User: What surface does this nanobody cover on its target, an Actinomycetes (S)-ureidoglycine aminohydrolase cupin domain-containing protein?

Target: MLEVKTLDKPDERRDFPRGHLEAVHMSELDFAVATFEPGWRWTESVAPLAGTKTCQMHHNGYILQGHLHIRMDDGTETDVGPGDVFVCTPGHDAWVVGDEQVVTYDFQGQTAREFAKK

Starting nanobody: QVQLVETGGGLVQPGGSLRLSCTASGFTISSYDMNWVRQAPGKGLEWLSGIAPKINYISYADSVKGRFTISRDNAKNTLYLQMNSLQPDDTAVYFCARNSEGDFPGLISQIEYWGQGTQVTVSS

Predicted starting complex, target first:
Amino acid sequence: MLEVKTLDKPDERRDFPRGHLEAVHMSELDFAVATFEPGWRWTESVAPLAGTKTCQMHHNGYILQGHLHIRMDDGTETDVGPGDVFVCTPGHDAWVVGDEQVVTYDFQGQTAREFAKK
Amino acid sequence: QVQLVETGGGLVQPGGSLRLSCTASGFTISSYDMNWVRQAPGKGLEWLSGIAPKINYISYADSVKGRFTISRDNAKNTLYLQMNSLQPDDTAVYFCARNSEGDFPGLISQIEYWGQGTQVTVSS
């Protein structure tokens, strides 16, 4: 199987204050590019739309541009920058560090729902 | 116990309209990011539209923008999809889907709760 999509024609786009996410939904994965402007913070920009205090998504990420600070609910935290690959589990906050826009990739494989159907 | 039940599918001619309903039980529909997703024969899942918790922040896929309208009736705990100007490539099973709690710009790979789906067939 060969499947090709382009983010120039995203399958899903969600806007929020100071940023947006665009995604393609493929047979074996979702692939998203999130763009965050300076001043973006999940608990300020996204939480009102998500209805929780912190982000409950699992992220498999790669930073293309800019610097992002990630803080887990358990207090673990770090900065990530260009070239860094990161994984964060549900229960975290994040914000743009400095004055540069953050561009981050997020890779999501097919989840346990495919296995639960079997 | 969370349940989502879609209704309103059927056979329609090209250019026609249908209104799909998704009745939720076991949770309050306005507290979650709710989505319509479809699967055409032999194809993967295609996200169509979403509506954010508690407010009318609505998004559409480009393929349906201007033709489809998502809405909800909180009193009936029901999500709707009004589909206009249907064409043969809109033929699919249509699913109502609830994102996980706290998951707003949700990727369909992380959606936990799905309805059984309702078949829409657009054919002359």
């Amino acid at each position: 199987m060969l499947e090709v999509k382009t983010l120039d024609k995203p399958d899903e786009r969600r806007d929020f204050p100071r940023g947006h996410l665009e995604a393609v939904h493929m047979s074996e994965l979702d692939f998203a590019v999130a763009t965050f402007e300076p001043g973006w913070r999940w608990t300020e920009s996204v939480a009102p739309l998500a209805g929780t205090k912190t982000c409950q998504m699992h992220h498999n990420g790669y930073i293309l541009q800019g610097h992002l600070h990630i803080r887990m609910d358990d207090g673990t935290e770090t900065d990530v920058g260009p070239g860094d690959v990161f994984v964060c589990t549900p229960g975290h906050d994040a914000w743009v560090v400095g004055d540069e826009q953050v561009v981050t990739y997020d890779f999501q494989g097919q989840t346990a729902r495919e296995f639960a159907k079997k | 116990q969370v349940q989502l039940v879609e209704t309103g599918g059927g056979l329609v001619q090209p250019g026609g309209s249908l209104r799909l309903s998704c009745t939720a039980s076991g949770f309050t529909i306005s507290s979650y990011d709710m989505n319509w997703v479809r699967q055409a024969p032999g194809k993967g899942l295609e996200w169509l539209s979403g509506i954010a918790p508690k407010i009318n922040y609505i998004s559409y896929a480009d393929s349906v923008k201007g033709r489809f309208t998502i809405s909800r009736d909180n009193a009936k705990n029901t999500l709707y999809l009004q589909m206009n100007s249907l064409q043969p490539d809109d033929t699919a099973v249509y699913f109502c889907a609830r994102n996980s709690e706290g998951d707003f710009p949700g990727l369909i790979s992380q959606i936990e709760y799905w309805g059984q789906g309702t078949q829409v067939t657009v054919s002359s």

Advisor: It covers a hydrophobic patch formed by target F16, L21, V46, L49 and M57, with charged R14 and D30 alongside. The binder's CDR3 lies across the patch, its CDR2 meets the helix carrying target L49, and its CDR1 reaches target R14. Numbering is sequential along each chain. All structures and outcomes here are computed predictions, unchecked by experiment.

User: Take the best design so far as the reference. Do the binder swaps A52→S and G102→N tend to improve or spoil binding?

Advisor: They tend to spoil predicted binding. In the reference, A52 grazes target L49, and G102 shares a backbone hydrogen bond with target Q56. The variant cannot be placed reliably, so the cause is unclear.

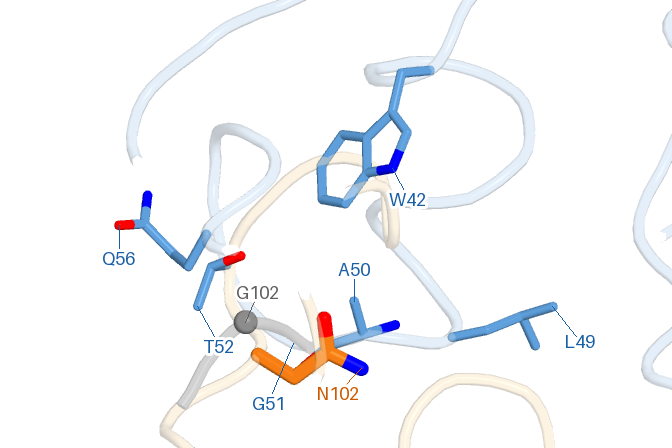
G102→N overlaid on the earlier pose near target T52 and Q56, with the old residue gray, the new orange and the target's blue. In every panel, a dashed line is a polar contact in that particular model; only those that persist from model to model count as bonds in the text.

User: For E101→S, G102→F, P105→M and S109→R, which way does binding move?

Advisor: Downward, in the prediction, with no dependable pose. These CDR3 swaps may disturb P105's fit against target R14, F16 and L21, or S109's hydrogen bonds to target D30.

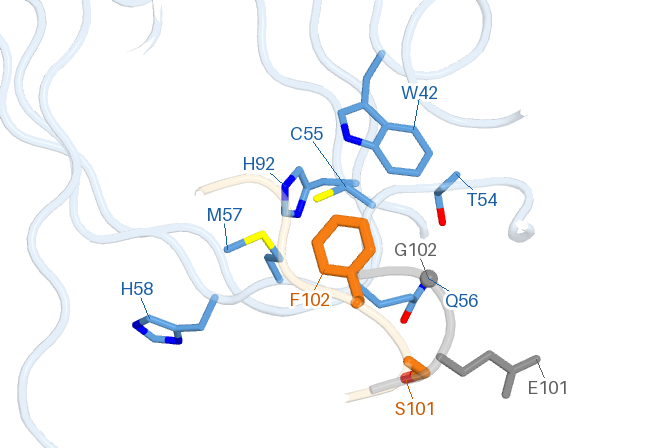
G102→F and E101→S on the earlier pose, near target Q56 and M57.

User: Is the variant with D33→Y, A52→S, E101→P and P105→F worse than the reference?

Advisor: No, it is predicted to bind better, and becomes the reference. F105 keeps proline's contacts with target F16 and L21 and adds V46 and M57, plausibly filling the hydrophobic patch more fully. Y33 rests against target R14 in place of a salt bridge, S52 meets target L49, and P101 only skims target T52. Some backbone hydrogen bonds disappear, and no swap can take sole credit.

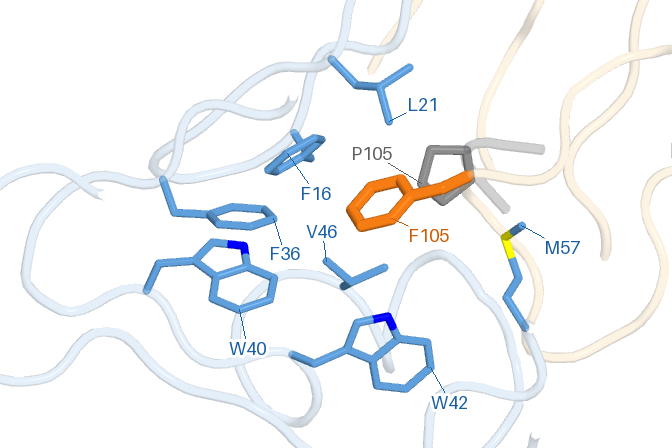
P105→F among target F16, L21, V46 and M57.

User: What would you anticipate from K54→F with G102→N?

Advisor: A large predicted improvement, and both carry forward. In CDR2, K54 has no lasting partner, whereas F54 lies against target L49 and G51, a surface that probably suits a nonpolar ring. N102 trades the backbone bond to target Q56 for contact with target T52. Both swaps from the first trial are now present, so their effect seems to depend on context.

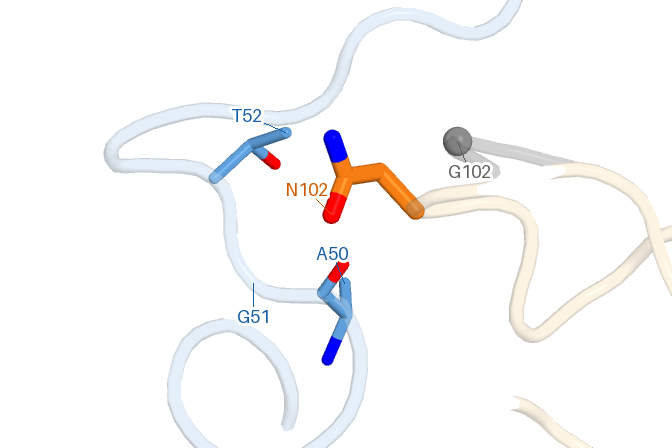
G102→N near target A50, G51 and T52, with the old binder overlaid on the new pose.

User: Are N102→V, F104→I and S109→F together an improvement or a regression?

Advisor: A large predicted regression, without a trustworthy pose. The reference's F104 spans target R14, F16, L49 and A50, which smaller isoleucine may not manage. Phenylalanine at binder 109 also lacks a hydroxyl to offer target D30.

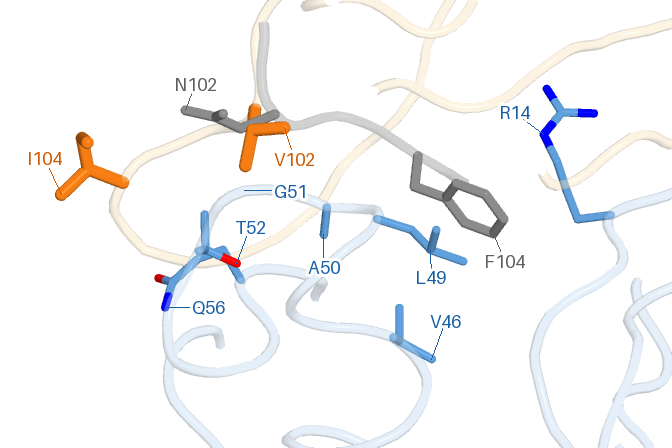
F104→I and N102→V on the earlier pose, near target R14, L49 and T52.

User: Do S52→Y, F104→L and I108→L tend to improve or spoil binding?

Advisor: They are predicted to spoil it badly. Y52 gains a hydrogen bond to the backbone of target D15, but the pose shifts and F54 leaves target L49 and G51. L104 sits against target M57 instead of the helix, and L108 loses target E12 and H25. Added bulk at 52 or the missing ring at 104 could drive the shift.

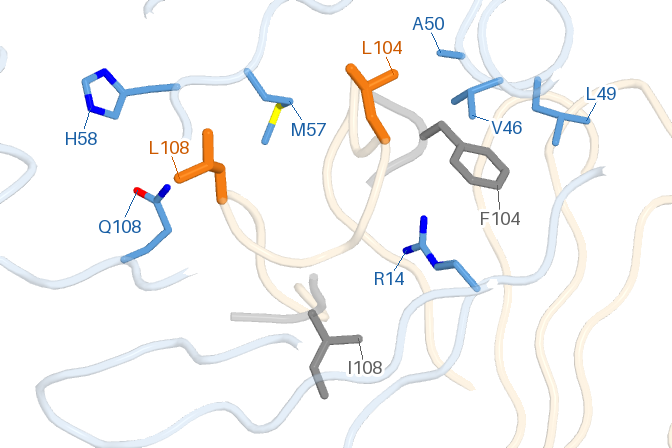
F104→L and I108→L with target R14, L49, M57 and Q108.

User: Which direction does binding take with S52→T, F105→Y and I108→M?

Advisor: Sharply downward, as modelled. T52 touches target L49 and M108 retains target H25, but Y105 leaves target F16 and V46 for M57, H59 and D106. Its hydroxyl may prefer those more polar surroundings. Target R14 gains hydrogen bonds from binder Y33, N35 and Y105 but loses binder F104.

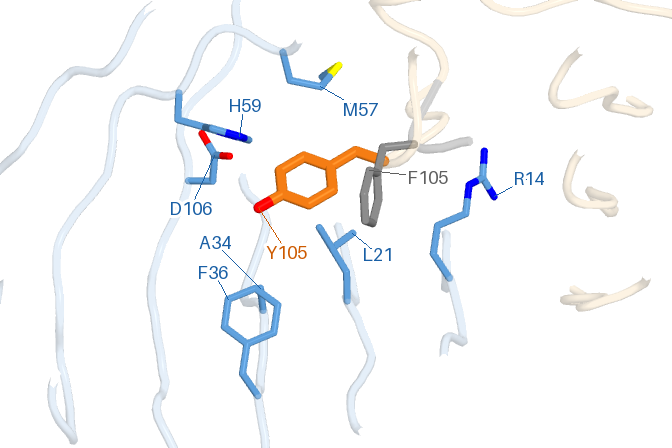
F105→Y among target R14, L21, H59 and D106.

User: Is the variant with Y57→L, N102→S and L107→F worse than the reference?

Advisor: Yes, far worse in the prediction, with its placement uncertain. Leucine may not replace Y57's broad contact with target F16, P17 and L49, and a ring may crowd L107's space beside target A23 and H25.

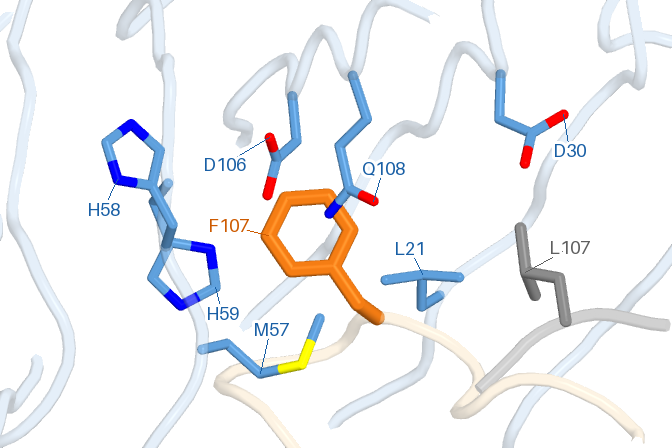
L107→F on the earlier pose, near target L21, D30 and M57.

User: What would you expect from Y33→N with S59→D?

Advisor: A steep decline in predicted binding, and no settled pose. S59 hydrogen-bonds to target D15, so aspartate there would probably bring like charges together. Asparagine also removes the ring lying against target R14.

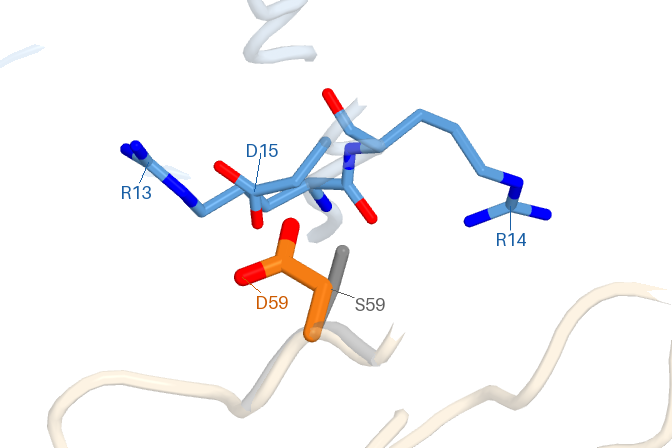
S59→D on the earlier pose, beside target R13, R14 and D15.

User: Is the trial of S31→D, Y33→E, I58→A and Q110→S an improvement or a regression?

Advisor: A large computed regression, with no reliable placement. S31 and I58 have little contact to lose, while Y33 and Q110 lean on target R14 and R113, respectively. Losing that packing may matter, even though glutamate could in principle pair with arginine.

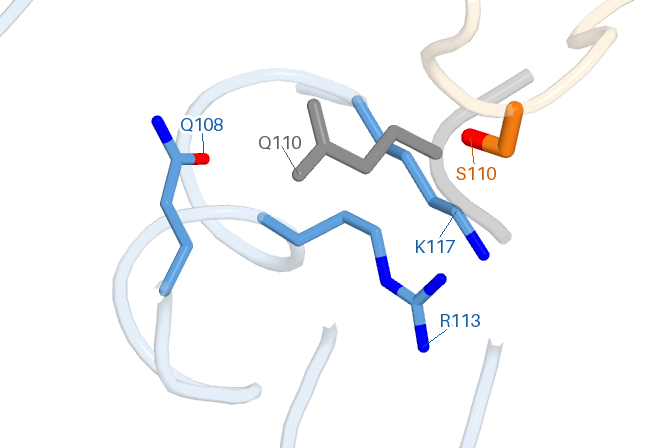
Q110→S with target Q108, R113 and K117.

User: Do F54→R, I58→A and N102→G help or spoil binding?

Advisor: They spoil predicted binding severely, leaving the pose unresolved. Arginine puts a charge where F54 meets target L49 and G51, and glycine removes the side chain beside target T52. Either could contribute, as could shrinking I58.

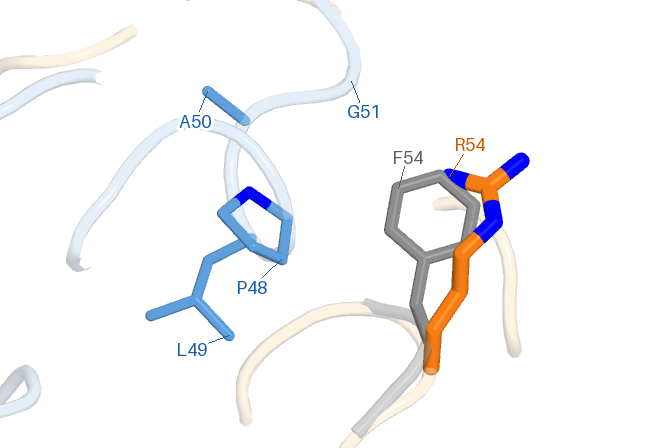
F54→R on the earlier pose, near target P48, L49 and G51.

User: Which way does binding go with I58→L and F105→L?

Advisor: Downward, according to the prediction. Binder 58 still just brushes target D15. L105, however, only grazes target L21 and H59, whereas F105 presses against target R14, F16, L21 and V46. Hydrophobicity without the ring's size seems insufficient.

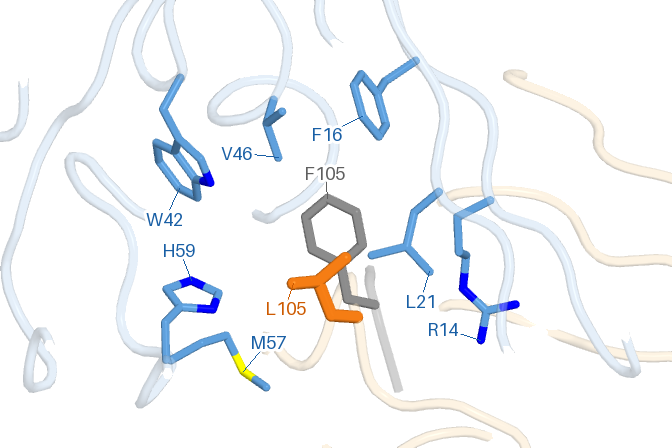
F105→L among target F16, L21, V46 and H59.

User: Is the variant with I29→V, P53→A and I58→P worse than the reference?

Advisor: No, its predicted binding is better, making it the new reference. The swapped residues' contacts do not explain why: V29 stays off the target, A53 loosens contact with target L49, and P58 hardly reaches target D15. The benefit may be indirect, since F54 moves from target L49 to A50, I55 gains target P48, and F104 regains target V46.

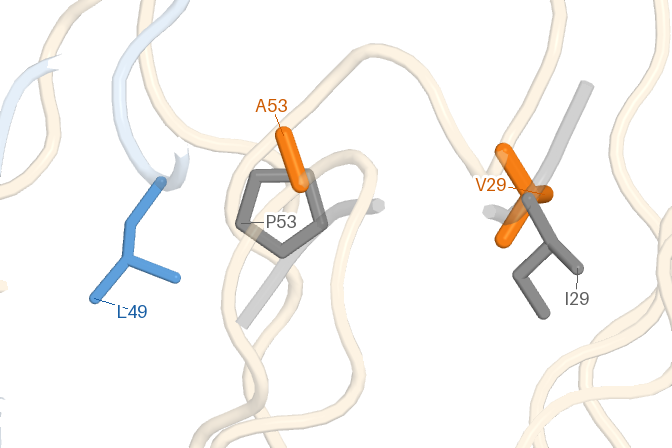
P53→A and I29→V, shown with target L49.

User: What would you anticipate from F54→R, N102→G, F105→E and I108→G?

Advisor: A large predicted decline, with no credible pose. F105 now nestles against target F16, W42 and V46, where burying a carboxylate would probably be costly. The other swaps also replace residues touching the target, so blame cannot be assigned.

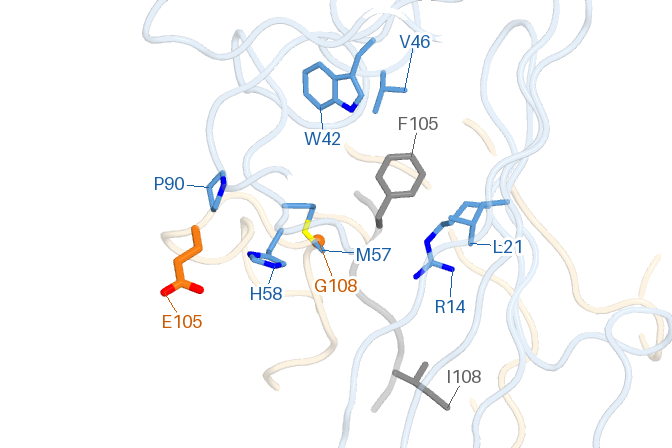
F105→E and I108→G on the earlier pose, near target W42, V46 and M57.

User: Is Y33→E with S109→Y an improvement or a regression?

Advisor: A large regression in modelled binding, and the pose is uncertain. Glutamate removes the ring against target R14, while tyrosine may be too bulky where S109 skims target D30 and F115.

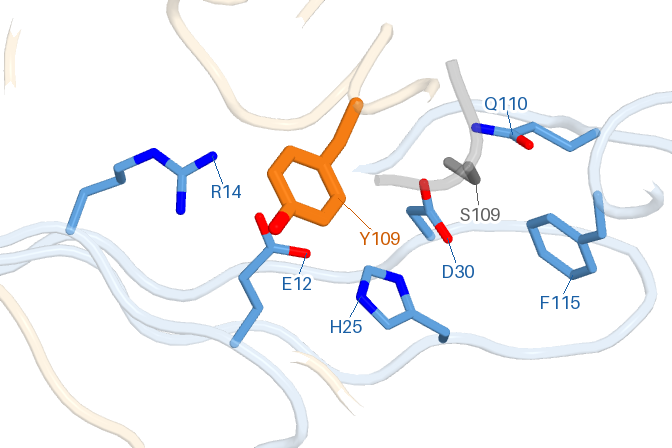
S109→Y on the earlier pose, near target H25, D30 and F115.

User: Which design is best overall?

Advisor: The one carrying I29→V, D33→Y, A52→S, P53→A, K54→F, I58→P, E101→P, G102→N and P105→F. It is predicted to bind far better than the start, with moderate confidence in its interface.

Its sequence: QVQLVETGGGLVQPGGSLRLSCTASGFTVSSYYMNWVRQAPGKGLEWLSGISAFINYPSYADSVKGRFTISRDNAKNTLYLQMNSLQPDDTAVYFCARNSPNDFFGLISQIEYWGQGTQVTVSS

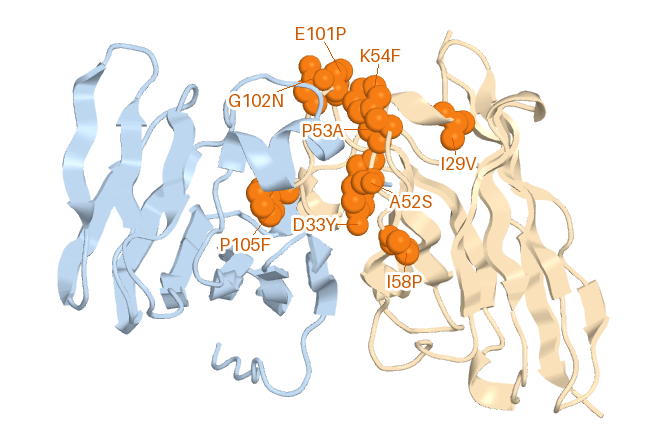
The final complex, with the target pale blue, the binder pale orange and the changed side chains as orange spheres.

User: What does this target want from a binder?

Advisor: The predictions favor phenylalanines at binder 104 and 105, together covering target F16, W42, V46, L49 and A50. In CDR2, they favor nonpolar or aromatic F54, I55 and Y57 around the target helix, a small residue at 52, and S59's hydroxyl facing target D15. Around this core, binder Y33 meets target R14, framework W47 meets target E12 and R13, and binder N102 meets target T52.

They disfavor designs with aliphatic replacements at binder 104 or 105, tyrosine or glutamate at 105, arginine at 54, aspartate at 59, asparagine or glutamate at 33, or bulk at 109. Every trial combines swaps, so each single-position preference remains an inference.